Q: One aspartate on a target helix is ringed by polar side chains from the binder. Which proteins are these?

A: The target is a secretion activator protein, possibly just one domain of it, facing a 92-residue minibinder. Every structure and change in binding here is a computational prediction, not an observation.

Q: So I start from these sequences.

Target: MGYSGCIGCLFGKGDFVTDFDRAFAFVIGAEGGFTADPHDRGNWTGGEIGKGICRGTKYGISAAAYPDLDIGNLSLDDAKAIYCRDYWRPLHCDEFSFPKALVLFDCGVNQGVSRAIRFAQKAVGVAVDGLIGPITIGAIKSASDTDFVLKMLAERERHYRSLKAFDRYGKGWLSRLKHVRAVALDDLGVA

Binder: MRFLEVNLDSEEDIERLREFFKSLEGVDADELLERAREILRQRRSEIFEGPDGNIFFFLYSKNSKYLSLHLFYYSKNSNDTPFAILRTKLKR

Predicted complex (target, then binder):
């Protein structure tokens, strides 16, 4: 399976902008640019401060998650391909309306693909097993867009608030939820 | 992350948007404002690279009430990734 369905020309005039392009732009905007802070364990290929090489994080793609990747030389197109392969497609985001896809995709990027699936399953009232198959997909499709978005964001916030690190990072985490909410609800016309 | 919501039907909000654009690296605020207006007139998204290699995402959206432009500015050399939503009422 190739990436051609997710990847469009970033600089072409008159090109159709896909739902993935919109979601990718949001994620990139929320993740920031290149950083190589040695006090962030995510910037080290070994996943711990001082372990491996401090190759940093670019476009939200960390050395800890991709230890063999030349982070500093990632192109925007490289990043787009990685987000499509590792988040958008595994979450079946092309099956859903943009507001649903955005919230699910952003959750996968920030809180993990398996956790995003479990939050979606809780939101739509099906078995919470972290496996995104036809029953889960059908239930997500059947839910109203507004109801799914709000329930997903509630599950995401509940999880962030349950974490020991919430005292340190919670303000930033809640800010991200506010921003994704703003984009999703604007698309629905309820902003 | 800096975030701004703007009603393009409001002169006060347009001035807030102009000041927001002036805060961006490698941006002529008046040119960027005019480009945003043109993109809304043509009702299509535009993604382009600026002279310093910065990336501008002008993502057009429409719902039953509004034409919207979701603006993301990305600098390769900075963690400052401002975000804005520009709205104008849908005209008949």
């Amino acid at each position: 399976m190739g990436y051609s369905g997710c990847i469009g020309c970033l600089f072409g005039k008159g090109d159709f902008v896909t739902d993935f392009d919109r979601a990718f732009a949001f994620v990139i905007g929320a993740e920031g640019g290149f950083t190589a802070d040695p006090h962030d364990r995510g910037n080290w290929t070994g996943g711990e401060i001082g372990k491996g090489i401090c190759r940093g994080t670019k476009y939200g793609i960390s050395a800890a998650a991709y230890p063999d990747l030349d982070i500093g030389n990632l192109s925007l197109d490289d990043a787009k391909a990685i987000y499509c392969r590792d988040y958008w497609r595994p979450l079946h985001c092309d099956e859903f309306s943009f507001p649903k896809a955005l919230v699910l995709f952003d959750c996968g990027v920030n809180q993990g693909v398996s956790r995003a699936i479990r939050f979606a399953q809780k939101a739509v009232g099906v078995a919470v097993d972290g496996l995104i198959g036809p029953i889960t997909i059908g239930a997500i499709k059947s839910a109203s867009d507004t109801d799914f978005v709000l329930k997903m964001l509630a599950e995401r916030e509940r999880h962030y608030r349950s974490l020991k690190a919430f005292d340190r990072y919670g303000k930033g985490w809640l800010s991200r939820l506010k921003h994704v909410r703003a984009v999703a609800l604007d698309d629905l016309g309820v902003a | 992350m800096r975030f701004l919501e703007v009603n393009l039907d409001s002169e006060e909000d347009i001035e807030r948007l102009r000041e927001f654009f002036k805060s961006l690296e490698g941006v002529d605020a008046d040119e960027l404002l005019e480009r945003a207006r043109e993109i809304l007139r043509q009702r299509r998204s535009e993604i382009f690279e600026g002279p310093d290699g910065n990336i501008f995402f002008f993502l057009y959206s429409k719902n039953s009430k509004y034409l919207s432009l979701h603006l993301f500015y990305y600098s390769k050399n900075s963690n400052d990734t401002p975000f804005a939503i520009l709205r104008t009422k849908l005209k008949r």

Where is that aspartate, and how do the edits proceed?

A: It is the target's Asp186, which faces the binder's sheet. Each design edits the parent sequence, meaning the best so far. Edited residues are always the binder's, and the residues they touch are the target's.

Q: Take arginine 44 to leucine, isoleucine 47 to tryptophan and serine 78 to threonine. Ile47, on strand 2, rests on Leu10; in the loops, Arg44 grazes Lys13 and Gly14, and Ser78 grazes Gly33. Do these edits reduce the modelled hold?

A: Yes, the predicted hold is reduced. No reliable bound arrangement emerges. Tryptophan may be too bulky beside Leu10, though any of the three could be responsible.

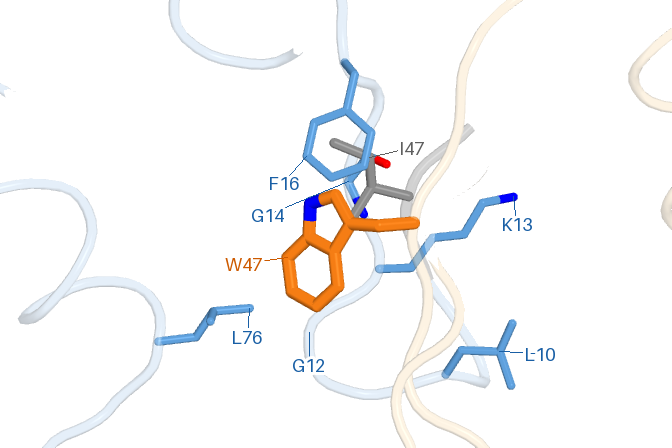
Isoleucine 47 to tryptophan near Leu10 and Gly12, with the old side chain gray, the new one orange and target residues blue. In every panel, a dashed line is a polar contact in that particular model; the text goes by what most predictions agree on, which may be fewer bonds.

Q: Is the design with arginine 44 to histidine, phenylalanine 72 to tryptophan and serine 75 to histidine predicted to bind weaker or stronger? Phe72, on strand 4, lies against Ala25 and Phe26, while loop residues Arg44 and Ser75 brush Lys13–Gly14 and Gly33 respectively.

A: Weaker, the model predicts. The binder's placement is uncertain, perhaps because a double ring crowds the target helix.

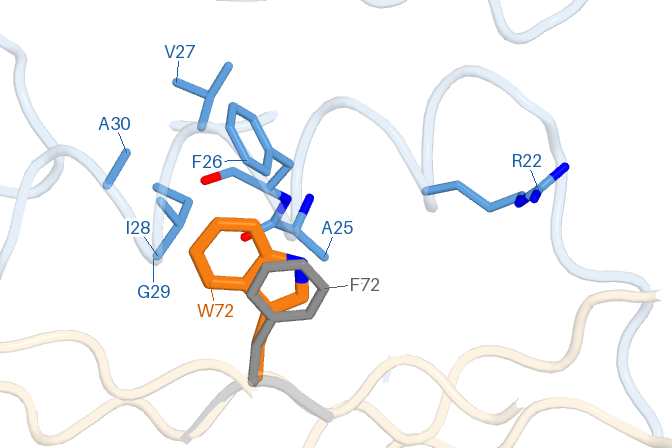
Phenylalanine 72 to tryptophan, overlaid on the parent's pose, near Ala25 and Phe26.

Q: Glu49 on strand 2 touches Phe11, and Ser68 on strand 4 hydrogen-bonds to Asp186. Would glutamate 49 to aspartate with serine 68 to alanine be expected to bind any differently?

A: Yes, more weakly in the prediction, with no dependable complex. Alanine lacks the bonding hydroxyl, and aspartate offers Phe11 less carbon; either could matter.

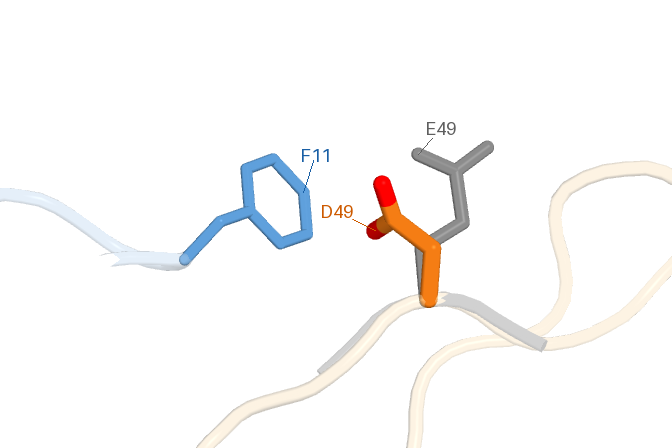
Glutamate 49 to aspartate, overlaid on the parent's pose, near Phe11.

Q: How do phenylalanine 3 to alanine, glutamate 49 to aspartate and arginine 87 to isoleucine alter recognition? Besides Glu49 on Phe11, strand 1's Phe3 covers His179 and Ala182, and strand 5's Arg87 forms a salt bridge with Asp186.

A: Predicted recognition worsens. The model cannot settle on a pose, plausibly because packing surface and a charge pair go together.

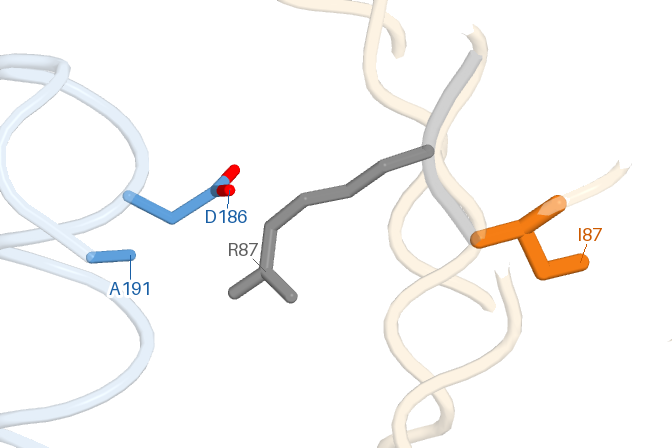
Arginine 87 to isoleucine, overlaid on the parent's pose, near Asp186.

Q: Do arginine 44 to asparagine, serine 45 to tryptophan and arginine 87 to leucine loosen the predicted hold? Loop residue Ser45 touches Val17, while the arginines graze Lys13–Gly14 and pair with Asp186.

A: Yes, the computed hold is looser, and the docking is unclear. Leucine cannot form a salt bridge, and tryptophan may overfill the loop.

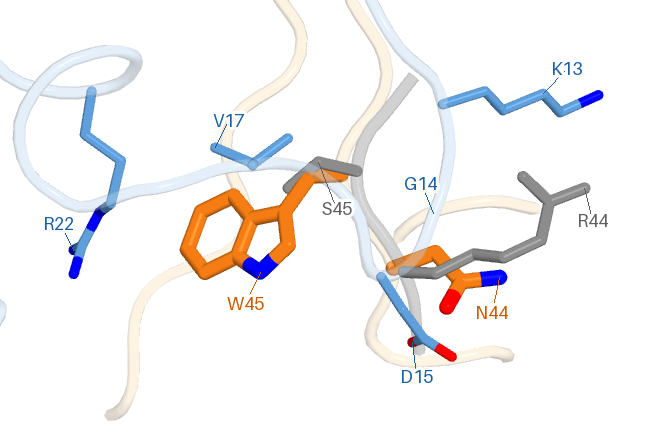
Serine 45 to tryptophan and arginine 44 to asparagine near Lys13, Gly14 and Val17.

Q: With glutamate 49 to asparagine and arginine 87 to glutamate, is computed binding weaker or stronger? These are again the partners of Phe11 and Asp186.

A: Weaker is the prediction, without a trustworthy pose. Glutamate would face Asp186 with a like charge, although the shorter residue 49 may contribute.

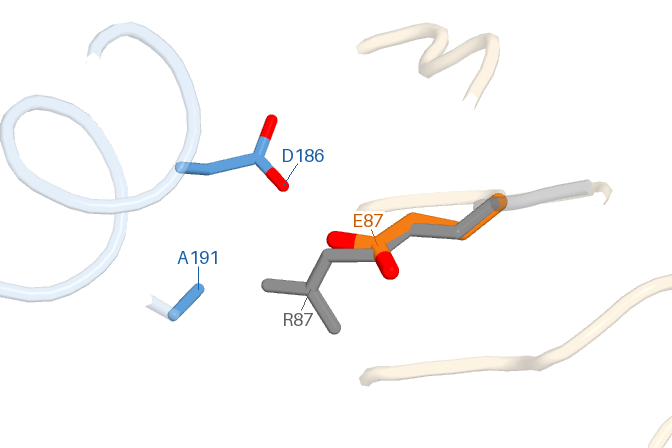
Arginine 87 to glutamate, overlaid on the parent's pose, near Asp186.

Q: Would tyrosine 74 to serine and isoleucine 85 to methionine make a difference? Tyr74, on strand 4, spans the target's Ile28, Gly32, Gly33 and Tyr59; Ile85, on strand 5, meets Ala182, Val183 and Asp186.

A: Yes, modelled binding is weaker, and no firm arrangement appears. Serine probably leaves the ring's space empty, and methionine is more flexible than isoleucine.

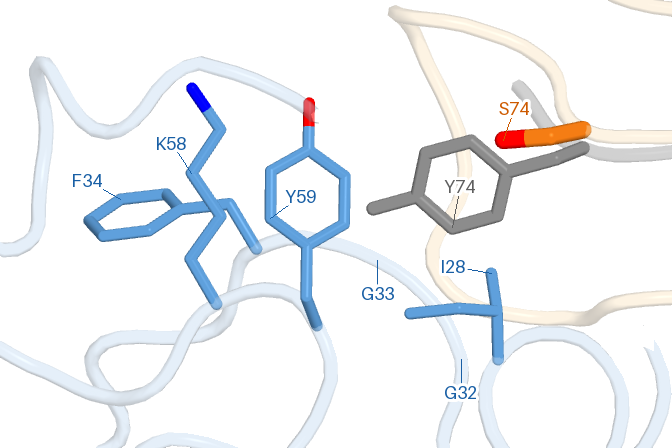
Tyrosine 74 to serine, overlaid on the parent's pose, near the target's Ile28, Gly33 and Tyr59.

Q: What do glutamine 42 to arginine and serine 61 to arginine do to recognition? Gln42, in helix 2, has no lasting contact; Ser61, on strand 3, hydrogen-bonds to Arg22 and Asp187.

A: Predicted recognition improves greatly, and this becomes the parent sequence. Arg61 forms a salt bridge with Asp187 and lies along Arg22 despite their like charges. The binder's Tyr60 gains a backbone hydrogen bond to Arg22, while its Ser45 leaves Val17. Arg42 makes no lasting contact, so the bridge is the likelier cause, though neither edit appears alone.

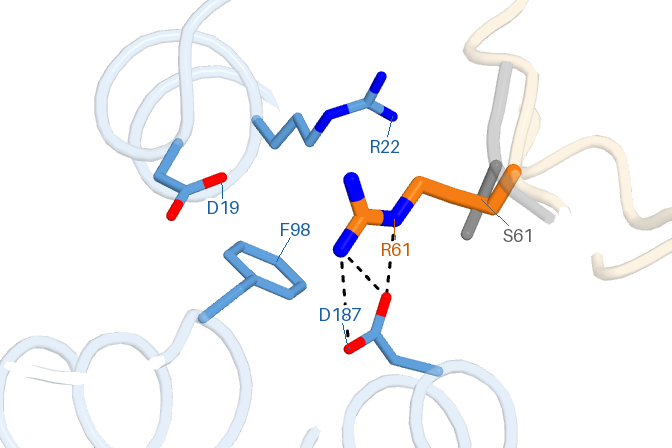
Serine 61 to arginine near Arg22 and Asp187.

Q: Do glutamate 46 to serine, serine 78 to asparagine and threonine 81 to aspartate reduce the modelled hold? Glu46, on strand 2, has no steady partner; in the loop, Ser78 skims Gly32 and Gly33, and Thr81 hydrogen-bonds to Gly29's backbone.

A: Yes, the predicted hold is reduced. Ser46 remains unpartnered, Asn78 skims Gly33 and Phe34, and Asp81 hardly reaches Gly29. A negative charge may sit poorly against that backbone.

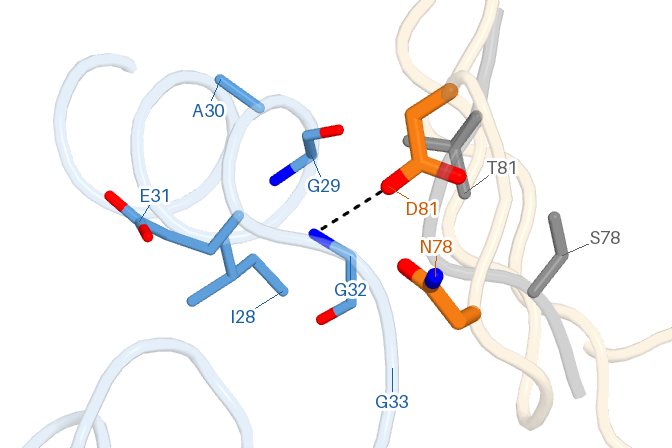
Threonine 81 to aspartate and serine 78 to asparagine near Gly29, Gly32 and Gly33.

Q: Would the design with phenylalanine 72 to tyrosine, asparagine 79 to aspartate and arginine 87 to proline be predicted to bind weaker or stronger? Phe72 now touches Ala25, Phe26 and Val183, loop residue Asn79 hydrogen-bonds to Gly33's backbone, and Arg87 pairs with Asp186.

A: Far weaker, by prediction, with no credible pose. Proline removes the charge and may disrupt the strand, aspartate cannot donate a side-chain hydrogen bond, and tyrosine brings a hydroxyl into a nonpolar patch.

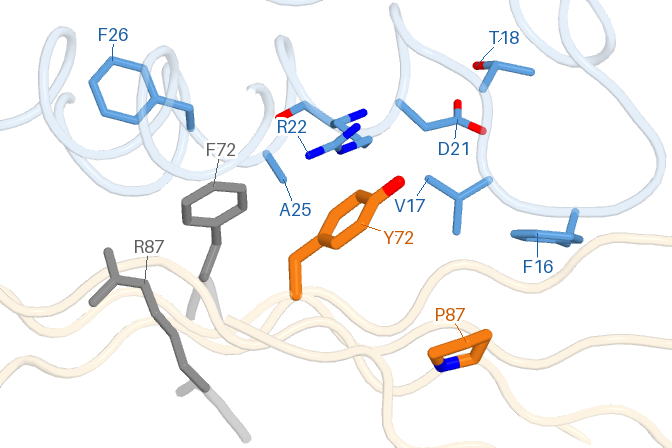
Phenylalanine 72 to tyrosine and arginine 87 to proline, with the target's Arg22, Ala25 and Phe26.

Q: Would glutamate 46 to aspartate, leucine 59 to methionine and arginine 61 to tyrosine change predicted binding? Glu46 is unpartnered, strand 3's Leu59 touches Arg22, and Arg61 touches Arg22 and pairs with Asp187.

A: Yes, computed binding is much weaker. Asp46 finds no partner, Met59 adds Ala25, and Tyr61 still rests on Arg22. The salt bridge and the binder's Tyr60 hydrogen bond are gone, suggesting that packing alone is insufficient at 61.

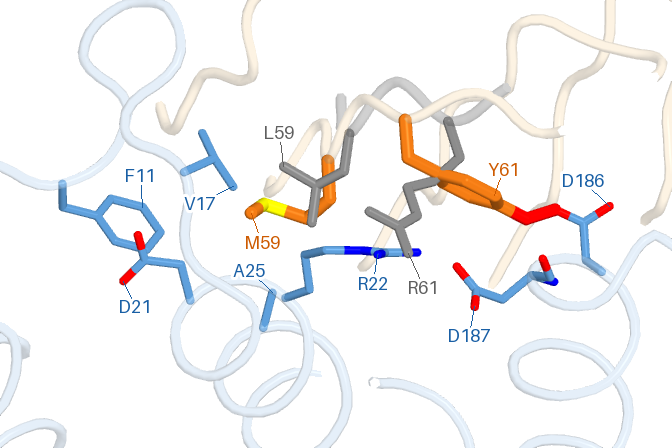
Arginine 61 to tyrosine and leucine 59 to methionine near Arg22, Ala25 and Asp187.

Q: How do serine 68 to arginine and phenylalanine 72 to tyrosine affect recognition? Ser68 bonds to Asp186, and Phe72 meets Ala25, Phe26 and Val183.

A: Predicted recognition worsens sharply, and the pose is unresolved. Arginine complements Asp186 in charge but may not fit, or the tyrosine hydroxyl may be buried without a partner.

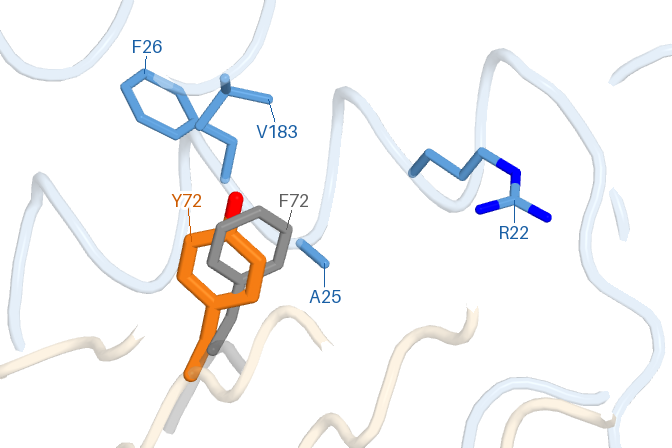
Phenylalanine 72 to tyrosine near Ala25, Phe26 and Val183.

Q: Do arginine 16 to lysine, arginine 44 to glutamate and leucine 59 to phenylalanine weaken the computed hold? Arg16, in helix 1, has no regular contact, Arg44 now grazes Asp15, and Leu59 touches Arg22.

A: No, the predicted hold becomes firmer, making this the parent sequence. Phe59 spreads across Val17, Asp21, Arg22 and Ala25. Glu44 rests on Gly14, and the binder's Ser45 forms a backbone-to-backbone hydrogen bond with that glycine. Lys16 stays uninvolved, and the binder's Tyr60 bond is lost. Broader packing and a better-seated loop may both help.

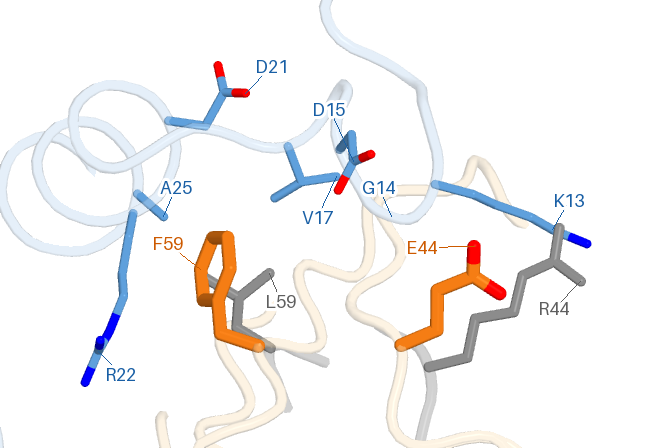
Leucine 59 to phenylalanine and arginine 44 to glutamate near Gly14, Val17, Arg22 and Ala25.

Q: With glutamate 46 to leucine, phenylalanine 59 to tryptophan and isoleucine 85 to tyrosine, is predicted binding weaker or stronger? Glu46 now touches Lys13, Phe59 covers the patch from Val17 to Ala25, and Ile85 meets Ala182, Val183 and Asp186.

A: Much weaker in the model, with no convincing complex. The larger rings may hold the sheet off the target helices, and leucine cannot complement Lys13's charge.

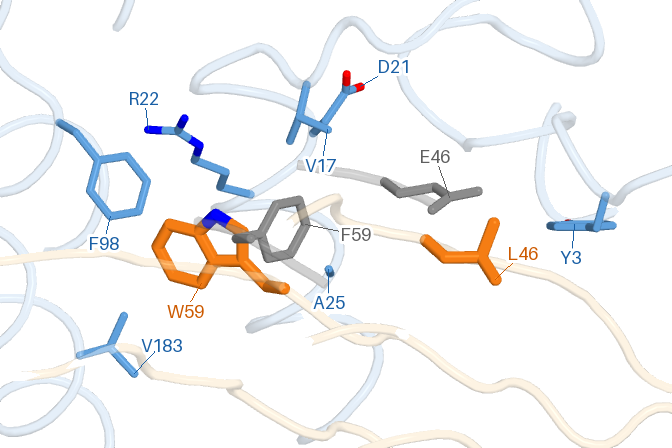
Phenylalanine 59 to tryptophan and glutamate 46 to leucine, with the target's Val17, Arg22 and Ala25.

Q: Would the design with leucine 67 to aspartate, asparagine 77 to lysine and threonine 81 to serine be expected to bind any differently? Strand 4's Leu67 and loop residue Asn77 have no stable contacts; Thr81 touches Gly29 and hydrogen-bonds to its backbone.

A: Yes, more strongly in the prediction, so these edits are kept. Asp67 and Lys77 remain unpartnered, and Ser81 touches Gly29 without the hydrogen bond. The contacts do not explain the gain.

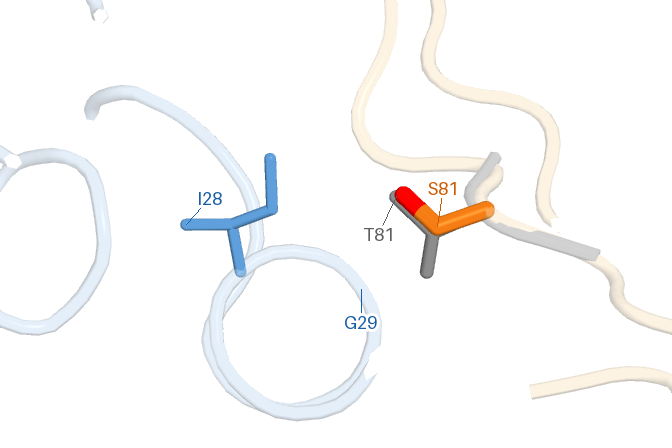
Threonine 81 to serine near Ile28 and Gly29.

Q: Which design is best overall?

A: That one, predicted to bind far better than the start, with a confidently modelled interface. It carries Lys16, Arg42, Glu44, Phe59, Arg61, Asp67, Lys77 and Ser81.

Final binder: MRFLEVNLDSEEDIEKLREFFKSLEGVDADELLERAREILRRRESEIFEGPDGNIFFFFYRKNSKYDSLHLFYYSKKSNDSPFAILRTKLKR

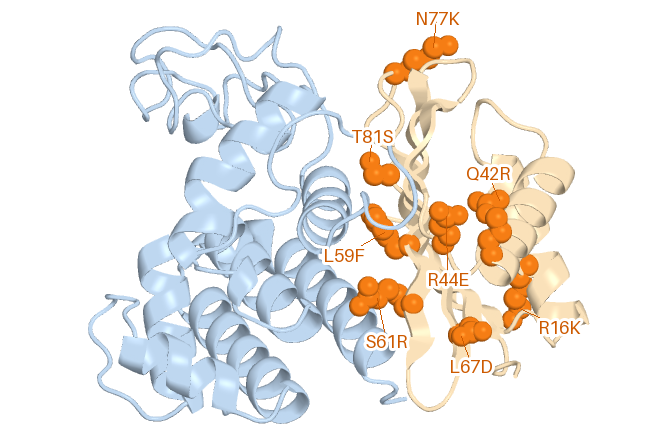
The final complex, with the target pale blue, the binder pale orange and side chains that differ from the start as orange spheres.

Q: What does this target want from a binder?

A: The predictions favor positive charge at its two aspartates: binder Arg61 for Asp187 and Arg87 for Asp186, with Ser68 and His70 also bonding to Asp186. They favor binder rings at Phe3, Phe59, Phe72 and Tyr74, and branched nonpolar chains at Ile47 and Ile85. The target loop from Leu10 to Gly14 takes backbone bonds from binder residues 45 and 47, a salt bridge from Glu46 and packing from Glu49, while Gly29 suits a small neutral residue at 81.

Because the edits come in groups, individual blame is uncertain. Still, the predictions discourage replacing Arg61 or Arg87, shortening Glu49, changing Ser68 or Phe72, and putting tryptophan at 45, 47 or 59.